User: The target is a YjgF-like protein from leotiomyceta: MKAISPTRAPATIGPYVHAIVHKDLVFTTACIPLDPESMKLVPGDAETQLRRIFENLKIILGEAGTTLDRIIKQNVYLTDFEGQFEAFNKVSREYLGEHKPARATMRVLGLPKGAEMGVDVVVAMPE
The starting antibody Fv is: VH: QVQLQQSGAELVRPGTSVKVSCKASGYLAQMGLSEWIKQRPGQGLEWIGVINPLDDRTNYNEKFRVKATLTADKSSSTAYMQLSSLTSDDSAVYFCARNYFAYWGQGTLVTVSA VL: DIVMTQAAPSVPVTPGESVSISCRSSKSLGYGSKHANLFWFLQRPGQSPQVLIYRISNRASGVPDRFSGSGSGTAFTLRISRVEAEDVGVYYCMQGELDPLTFGSGTRLEIK

In silico complex, binder last:
Amino acid sequence: MKAISPTRAPATIGPYVHAIVHKDLVFTTACIPLDPESMKLVPGDAETQLRRIFENLKIILGEAGTTLDRIIKQNVYLTDFEGQFEAFNKVSREYLGEHKPARATMRVLGLPKGAEMGVDVVVAMPE
Amino acid sequence: QVQLQQSGAELVRPGTSVKVSCKASGYLAQMGLSEWIKQRPGQGLEWIGVINPLDDRTNYNEKFRVKATLTADKSSSTAYMQLSSLTSDDSAVYFCARNYFAYWGQGTLVTVSA
Amino acid sequence: DIVMTQAAPSVPVTPGESVSISCRSSKSLGYGSKHANLFWFLQRPGQSPQVLIYRISNRASGVPDRFSGSGSGTAFTLRISRVEAEDVGVYYCMQGELDPLTFGSGTRLEIK
Repeated sequence: MKAISPTRAPATIGPYVHAIVHKDLVFTTACIPLDPESMKLVPGDAETQLRRIFENLKIILGEAGTTLDRIIKQNVYLTDFEGQFEAFNKVSREYLGEHKPARATMRVLGLPKGAEMGVDVVVAMPE
Repeated sequence: QVQLQQSGAELVRPGTSVKVSCKASGYLAQMGLSEWIKQRPGQGLEWIGVINPLDDRTNYNEKFRVKATLTADKSSSTAYMQLSSLTSDDSAVYFCARNYFAYWGQGTLVTVSA
Repeated sequence: DIVMTQAAPSVPVTPGESVSISCRSSKSLGYGSKHANLFWFLQRPGQSPQVLIYRISNRASGVPDRFSGSGSGTAFTLRISRVEAEDVGVYYCMQGELDPLTFGSGTRLEIK
């Protein structure tokens, strides 16, 4: 197993790494909309925060040597399901284009640092 | 206001080392990702590397992996770049940048001559 | 490494007219996204570079609206309308999608 800790990703706030590469699969931490520069959640609406999440995922996957269009599974954590679900669909389409991963979308009571949304992914390494 | 103040020009001999500093003020004093860029006289820009001062993670352009060492001191809000085993090819202006390249230091001229 | 190419080393312009500066990447940036991390900088003589555009088309704070960016995939354009004397300098594109970050070779804007 290989641990991934990209320089440009937000610092970890506990005993975990940003991703693990095992064989041909990458397992990421749940990304929240932290700005790596300030370590604060970005202000703004759901779409703005989700774009930060996807940018954080891009940083992790790039360091792992893979790409967003190789995502196999998304796990999506929303604190306000009804208010955030459509924004998630819109932003995910924006970043993934026509790529459609398997997905679980669920309501949660809370996320670290008071974040309102989080995403983790399982990704295939390039062949 | 917000500034990145770099250390002054250096005139140094081949084979020695030099350490360039970049001190942040204003809200940039809360240290973040610090980028370093090289520009030879009359030439373009080359990215050297980045340091994350929260936990000292670094990533380097492979071209500079042996040449440059990036460090940071959060207590003084200062990022550093050390260049080792200097040759004339290292003569250039070196910039630091912060906040996704929105802020640049004034540049530090390093001249390597015998 | 992603190679950024600015084919024109210089572009002359008459004050008040418009000009476009081109930049190409050796790989598609951000999977063709219109939000790929593509930057434009201006470096005036004797000064540090100054960011003009980030993410292809977003103007940095304080940058006049006569500067605009466009493009996607591998081809990107900076357009400057109503060029002014203060716009002279060298324009660089840069990709911020993947380390090592890489700059184009620069395009010098000259008033003729």
Where do they meet?

Advisor: Everything here, structures and outcomes alike, is computed, and none of it comes from an assay. Numbering runs sequentially along each chain. Antibody residues carry VH or VL, and all others are the target's.

VH grips the target loops spanning S5 to A11 and D35 to M39. R8 forms salt bridges with VH E35 and VL D99, and is flanked by VH L33, VH V50 and VL L101. VL also reaches the helical residues E55, K58, G62 and E94, and the loop from T67 to D69.

User: What does VH L54Y/N99L do?

Advisor: The pair outperforms the starting design in silico and becomes the current lead. In CDR-H2, VH Y54 keeps the leucine's contacts with A11 and M39. In CDR-H3, VH L99 rests against E37, replacing a backbone hydrogen bond. VH L33 also gains contact with E37, while VH R98 loses its salt bridge to it. Closer nonpolar packing may help, but neither mutation can be credited alone.

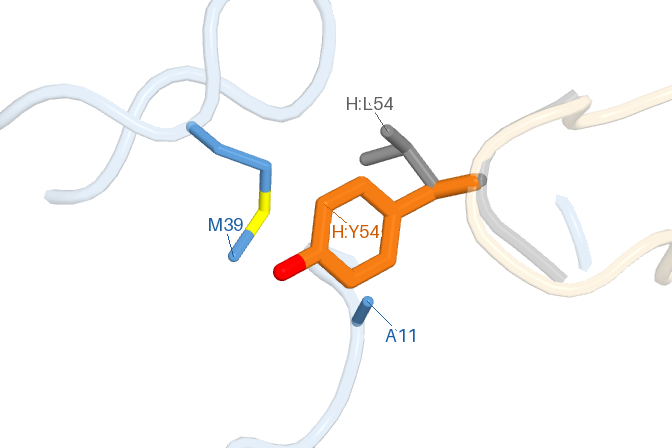
VH L54Y beside A11 and M39, with the old side chain gray, the new one orange and target residues blue. Here and below, any dashes link polar atoms that lie close in one sampled model; some don't hold up in repeat predictions, and the text doesn't count them.

User: And VL Y31T, in CDR-L1?

Advisor: It is predicted to be tolerated, with no real gain, so the current lead stays. The tyrosine lies against T67, whereas threonine touches D69. The ring appears dispensable here.

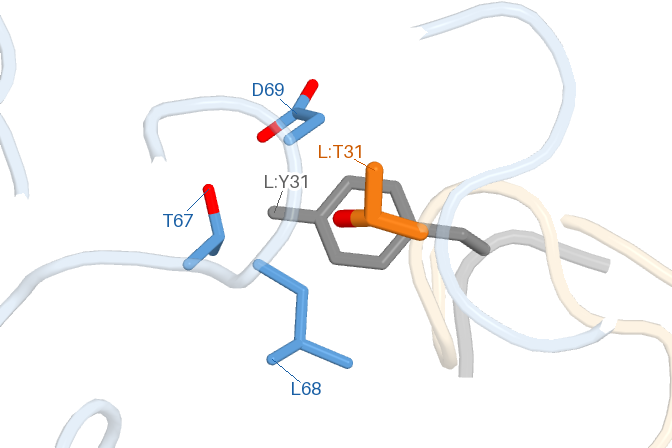
VL Y31T with T67, L68 and D69.

User: What about VH V50A/D55F?

Advisor: This variant is far less likely to bind, by the model, which cannot place it reliably. In the current lead, VH V50 sits against T7 and R8, and VH D55 grazes A11. Alanine could leave a gap and phenylalanine could crowd the loop, but this step cannot separate them.

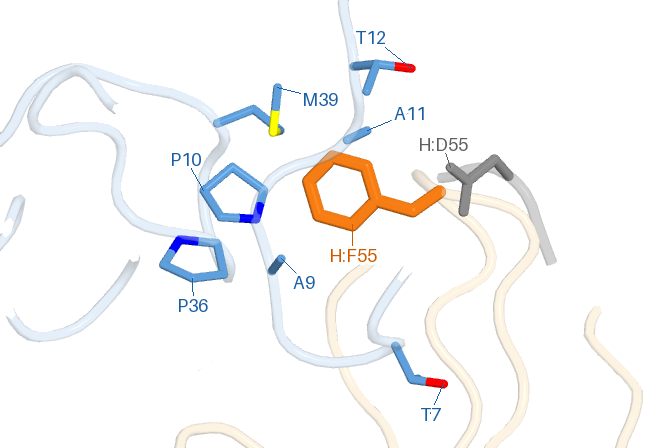
VH D55F near T7, A9, P10 and A11, with the variant laid onto the earlier design's pose.

User: How does VH V50W/Y100H fare?

Advisor: It scores far below the current lead, and its position on the target is uncertain. Tryptophan may be too large for the space beside T7 and R8. Histidine may also fail to replace VH Y100, which hydrogen bonds to D35 and leans on E37.

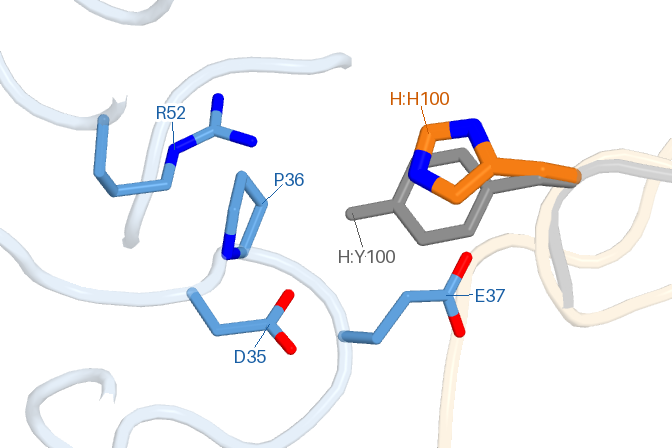
VH Y100H near D35, P36, E37 and R52, with the variant laid onto the earlier design's pose.

User: Suppose the mutations are VH L33F/VL H35Y?

Advisor: Together they are predicted to be damaging. In CDR-H1, VH F33 keeps R8 and E37 but exchanges T7 for P36, and VH N52 stops resting on T7 too. VL Y35 hydrogen bonds to R51, where histidine bonds to E94. Either shift could be responsible.

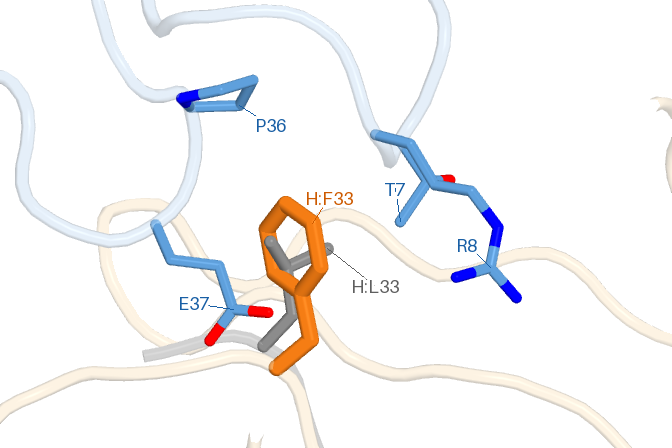
VH L33F with T7, R8, P36 and E37.

User: What happens with VH L99F?

Advisor: It scores level with the current lead, so leucine stays. Phenylalanine still lies against E37 and adds a backbone hydrogen bond to it. VH Y54 gains a bond to the E37 backbone but loses A11. The position seems to accept either hydrophobic side chain.

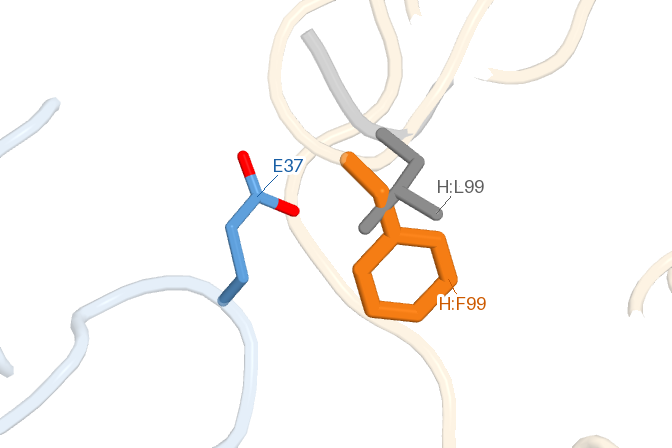
VH L99F beside E37.

User: And VH R57L/VL Y31H?

Advisor: This pair underperforms in silico. VH R57 donates hydrogen bonds to the backbone of P6 and A9, whereas leucine can only rest against S5 and T7. VL H31 keeps T67 and adds D69. Since VL position 31 tolerates threonine, losing arginine is the likelier cause, though that is an inference.

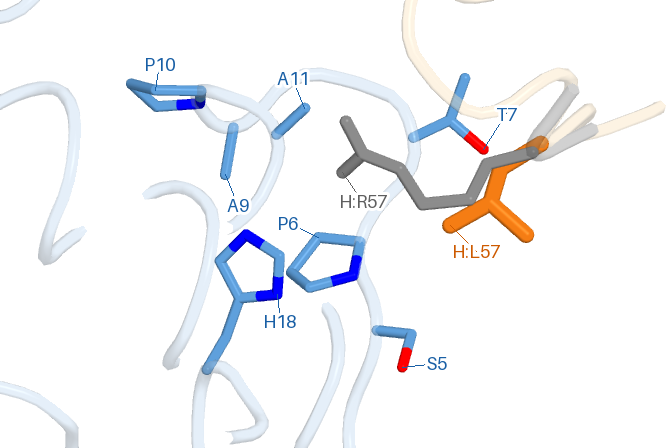
VH R57L with S5, P6, T7 and A9.

User: What does VH L33Y do by itself?

Advisor: It is predicted to be severely damaging. Tyrosine still meets R8 and E37, but the contact with T7 and the backbone hydrogen bond to E37 are gone. VH Y100 lets go of D35 and E37, and VL E97 loses its salt bridge with K58. Both aromatic replacements lose T7, suggesting that a ring fits poorly between the two target loops.

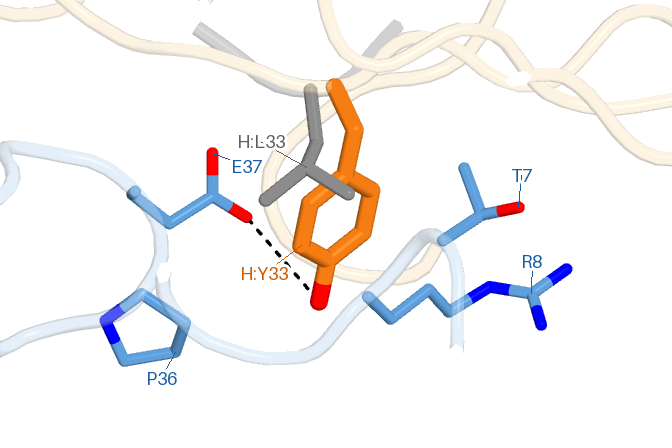
VH L33Y with T7, R8, P36 and E37.

User: How about VL L101W, in CDR-L3?

Advisor: The variant scores below the current lead. Tryptophan touches R8 as leucine does, but VL D99 no longer nestles against that arginine, and VH Y100 loses D35 and E37. A restored salt bridge from VH R98 to E37 does not compensate. The bulky ring probably disturbs its neighbors.

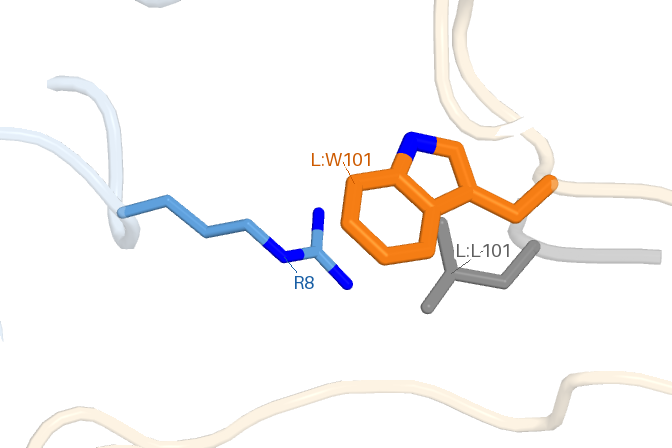
VL L101W beside R8.

User: What comes of VL K34I?

Advisor: It is predicted to be advantageous and joins the current lead. Neither lysine nor isoleucine makes lasting contact with the target. However, VL S33 gains a hydrogen bond to the E94 backbone, and VL H35 now reaches Y95. The branched side chain may settle CDR-L1 into a shape that suits this helix.

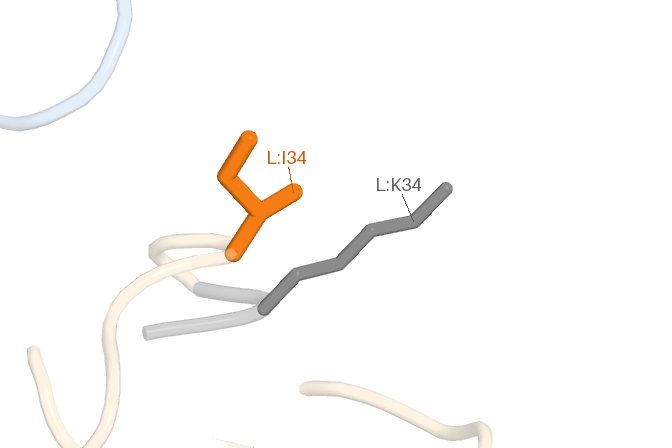
VL K34I, with no target residue close enough to be drawn.

User: And VH N52Y/VL Y31K?

Advisor: By the model, this variant is much less likely to bind. VH N52 touches T7 and hydrogen bonds to its backbone, while tyrosine instead reaches A11 and P36, bonding to the P36 backbone. VL K31 keeps the contact with D69, but VL S33 loses its bond to E94. Giving up the hold on T7 is a plausible cause, although neither mutation is isolated.

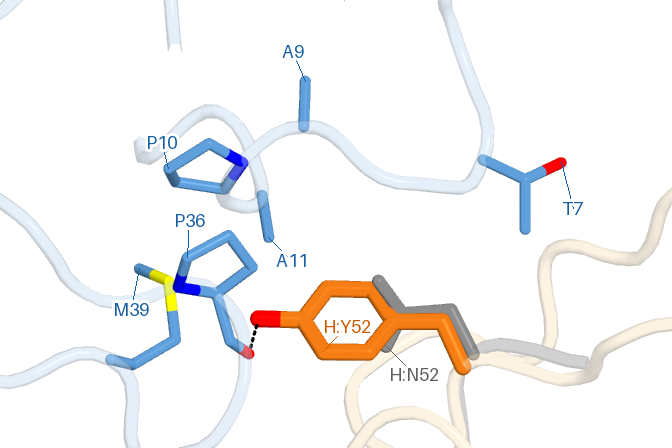
VH N52Y with T7, A11 and P36.

User: What about VH P53R/D55N?

Advisor: The pair is predicted to be tolerated, leaving the current lead unchanged. VH position 53 stays clear of the target, and VH N55 skims A11 as aspartate does. VH M31 and VH G32 draw closer to the loop around E37, while VH R57 and VH N59 lose hydrogen bonds to P6, A9 and T7. These changes may cancel out.

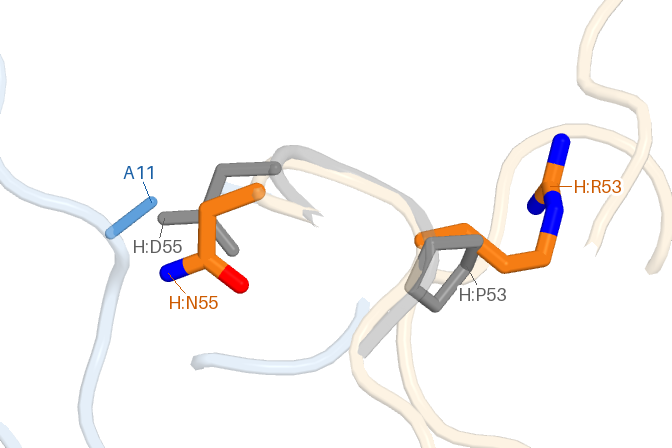
VH P53R/D55N with A11.

User: How does VH M31K do?

Advisor: It underperforms the current lead in silico. Methionine only brushes E37, and lysine rests against S38, with no salt bridge to the nearby glutamate. The contacts do not clearly explain the drop.

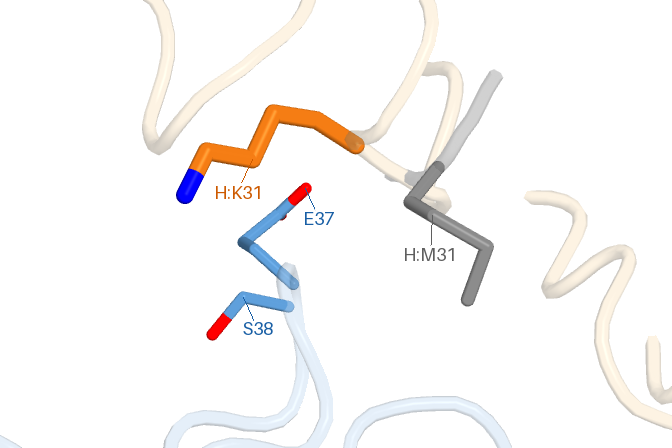
VH M31K near E37 and S38.

User: And VH M31K/P53R?

Advisor: This combination scores above the current lead and replaces it. VH K31 only lightly touches E37 and S38, and VH R53 has no stable target contact, but VH L28 now lies against both E37 and S38. Since lysine alone is unfavorable, arginine makes the difference in this setting. Replacing the rigid proline may let the neighboring loops adjust, or the added positive charge may suit this acidic patch.

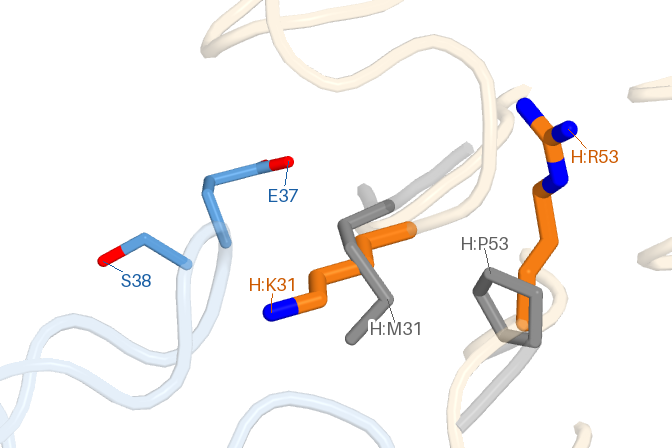
VH M31K/P53R with E37 and S38.

User: What does VH D55F do on this background?

Advisor: It underperforms badly in silico. Aspartate just grazes A11, whereas phenylalanine presses against S5, A11 and H18. Despite added contacts with E37 elsewhere, VH L33 loses R8, and VH L28 loses E37 and S38. The ring seems to shift the interface, which could also account for the result with VH V50A/D55F.

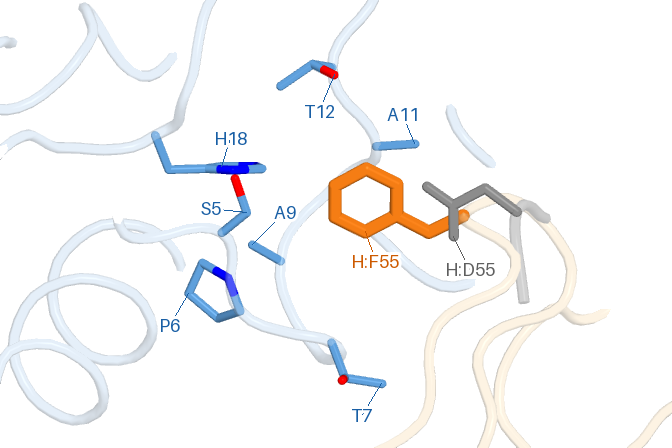
VH D55F with S5, A11 and H18.

User: What about VL H35N/N37D?

Advisor: The pair is less likely to bind, by the model. VL H35 hydrogen bonds to E94 and touches Y95, but the shorter asparagine hardly reaches E94. VL D37 loses the asparagine's hydrogen bond to E55, plausibly through repulsion between like charges. The bonds from VL S33 to E94 and from VH Y100 to R52 also disappear. The cost cannot be divided between the mutations.

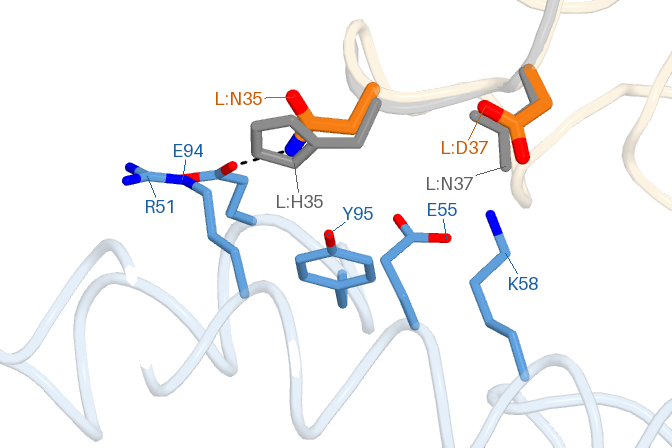
VL H35N/N37D with E55, E94 and Y95.

User: And VH D55N by itself?

Advisor: It scores about the same as the current lead and is not kept. Asparagine skims A11 much as aspartate does, although VH R57 loses its hydrogen bonds to P6 and A9, so those bonds appear not to be essential. Set beside phenylalanine, this suggests that size matters more than charge at VH position 55.

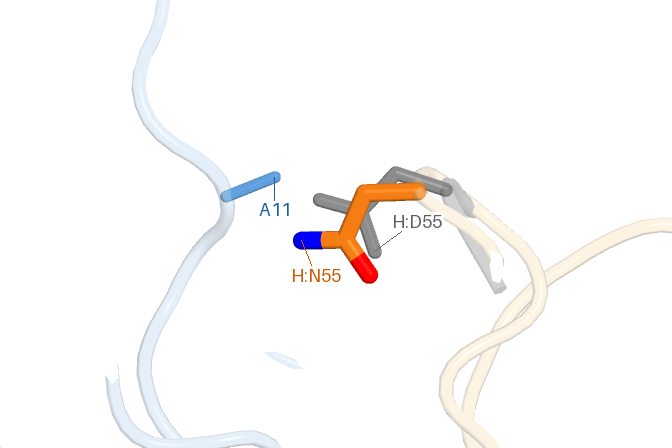
VH D55N beside A11.

User: Which design comes out best, and what does this target want?

Advisor: The best carries VH M31K/P53R/L54Y/N99L and VL K34I. It scores far above the starting design, with a confidently predicted interface: VH: QVQLQQSGAELVRPGTSVKVSCKASGYLAQKGLSEWIKQRPGQGLEWIGVINRYDDRTNYNEKFRVKATLTADKSSSTAYMQLSSLTSDDSAVYFCARLYFAYWGQGTLVTVSA VL: DIVMTQAAPSVPVTPGESVSISCRSSKSLGYGSIHANLFWFLQRPGQSPQVLIYRISNRASGVPDRFSGSGSGTAFTLRISRVEAEDVGVYYCMQGELDPLTFGSGTRLEIK

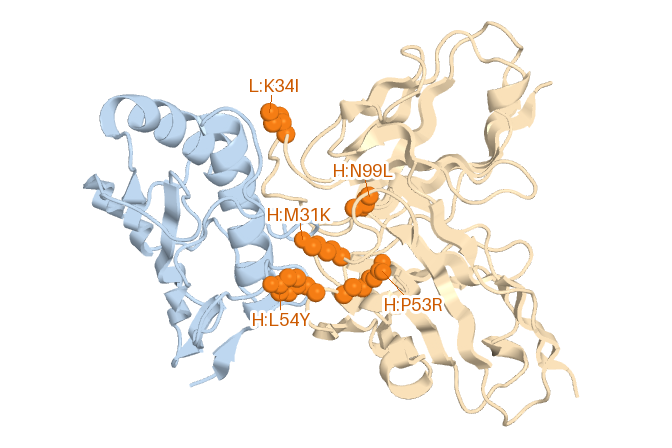
The whole final complex, with the target pale blue, the binder pale orange and side chains that differ from the start as orange spheres.

The predictions favor a close fit around T7 and R8, with acidic partners at VH E35 and VL D99 and moderate aliphatic side chains at VH L33, VH V50 and VL L101. The polar VH N52 and VH R57 supply hydrogen bonds to that loop's backbone, while VH Y54 covers A11 and M39.

Around E37, they favor packing from VH L28, leucine or phenylalanine at VH position 99, and VH Y100 bonding to D35 and R52. On the helices, they favor hydrogen bond donors for E94 and E55, as in VL H35 and VL N37. Residues with little direct contact matter too: VL I34 helps, as does VH K31 paired with VH R53.

The clearest things to avoid are tyrosine at VH position 33, phenylalanine at VH position 55, tryptophan at VL position 101, and VH M31K without its partner. Large rings at VH positions 50 and 52 and an acid facing E55 also look unfavorable in the predictions, though that evidence comes only from paired mutations.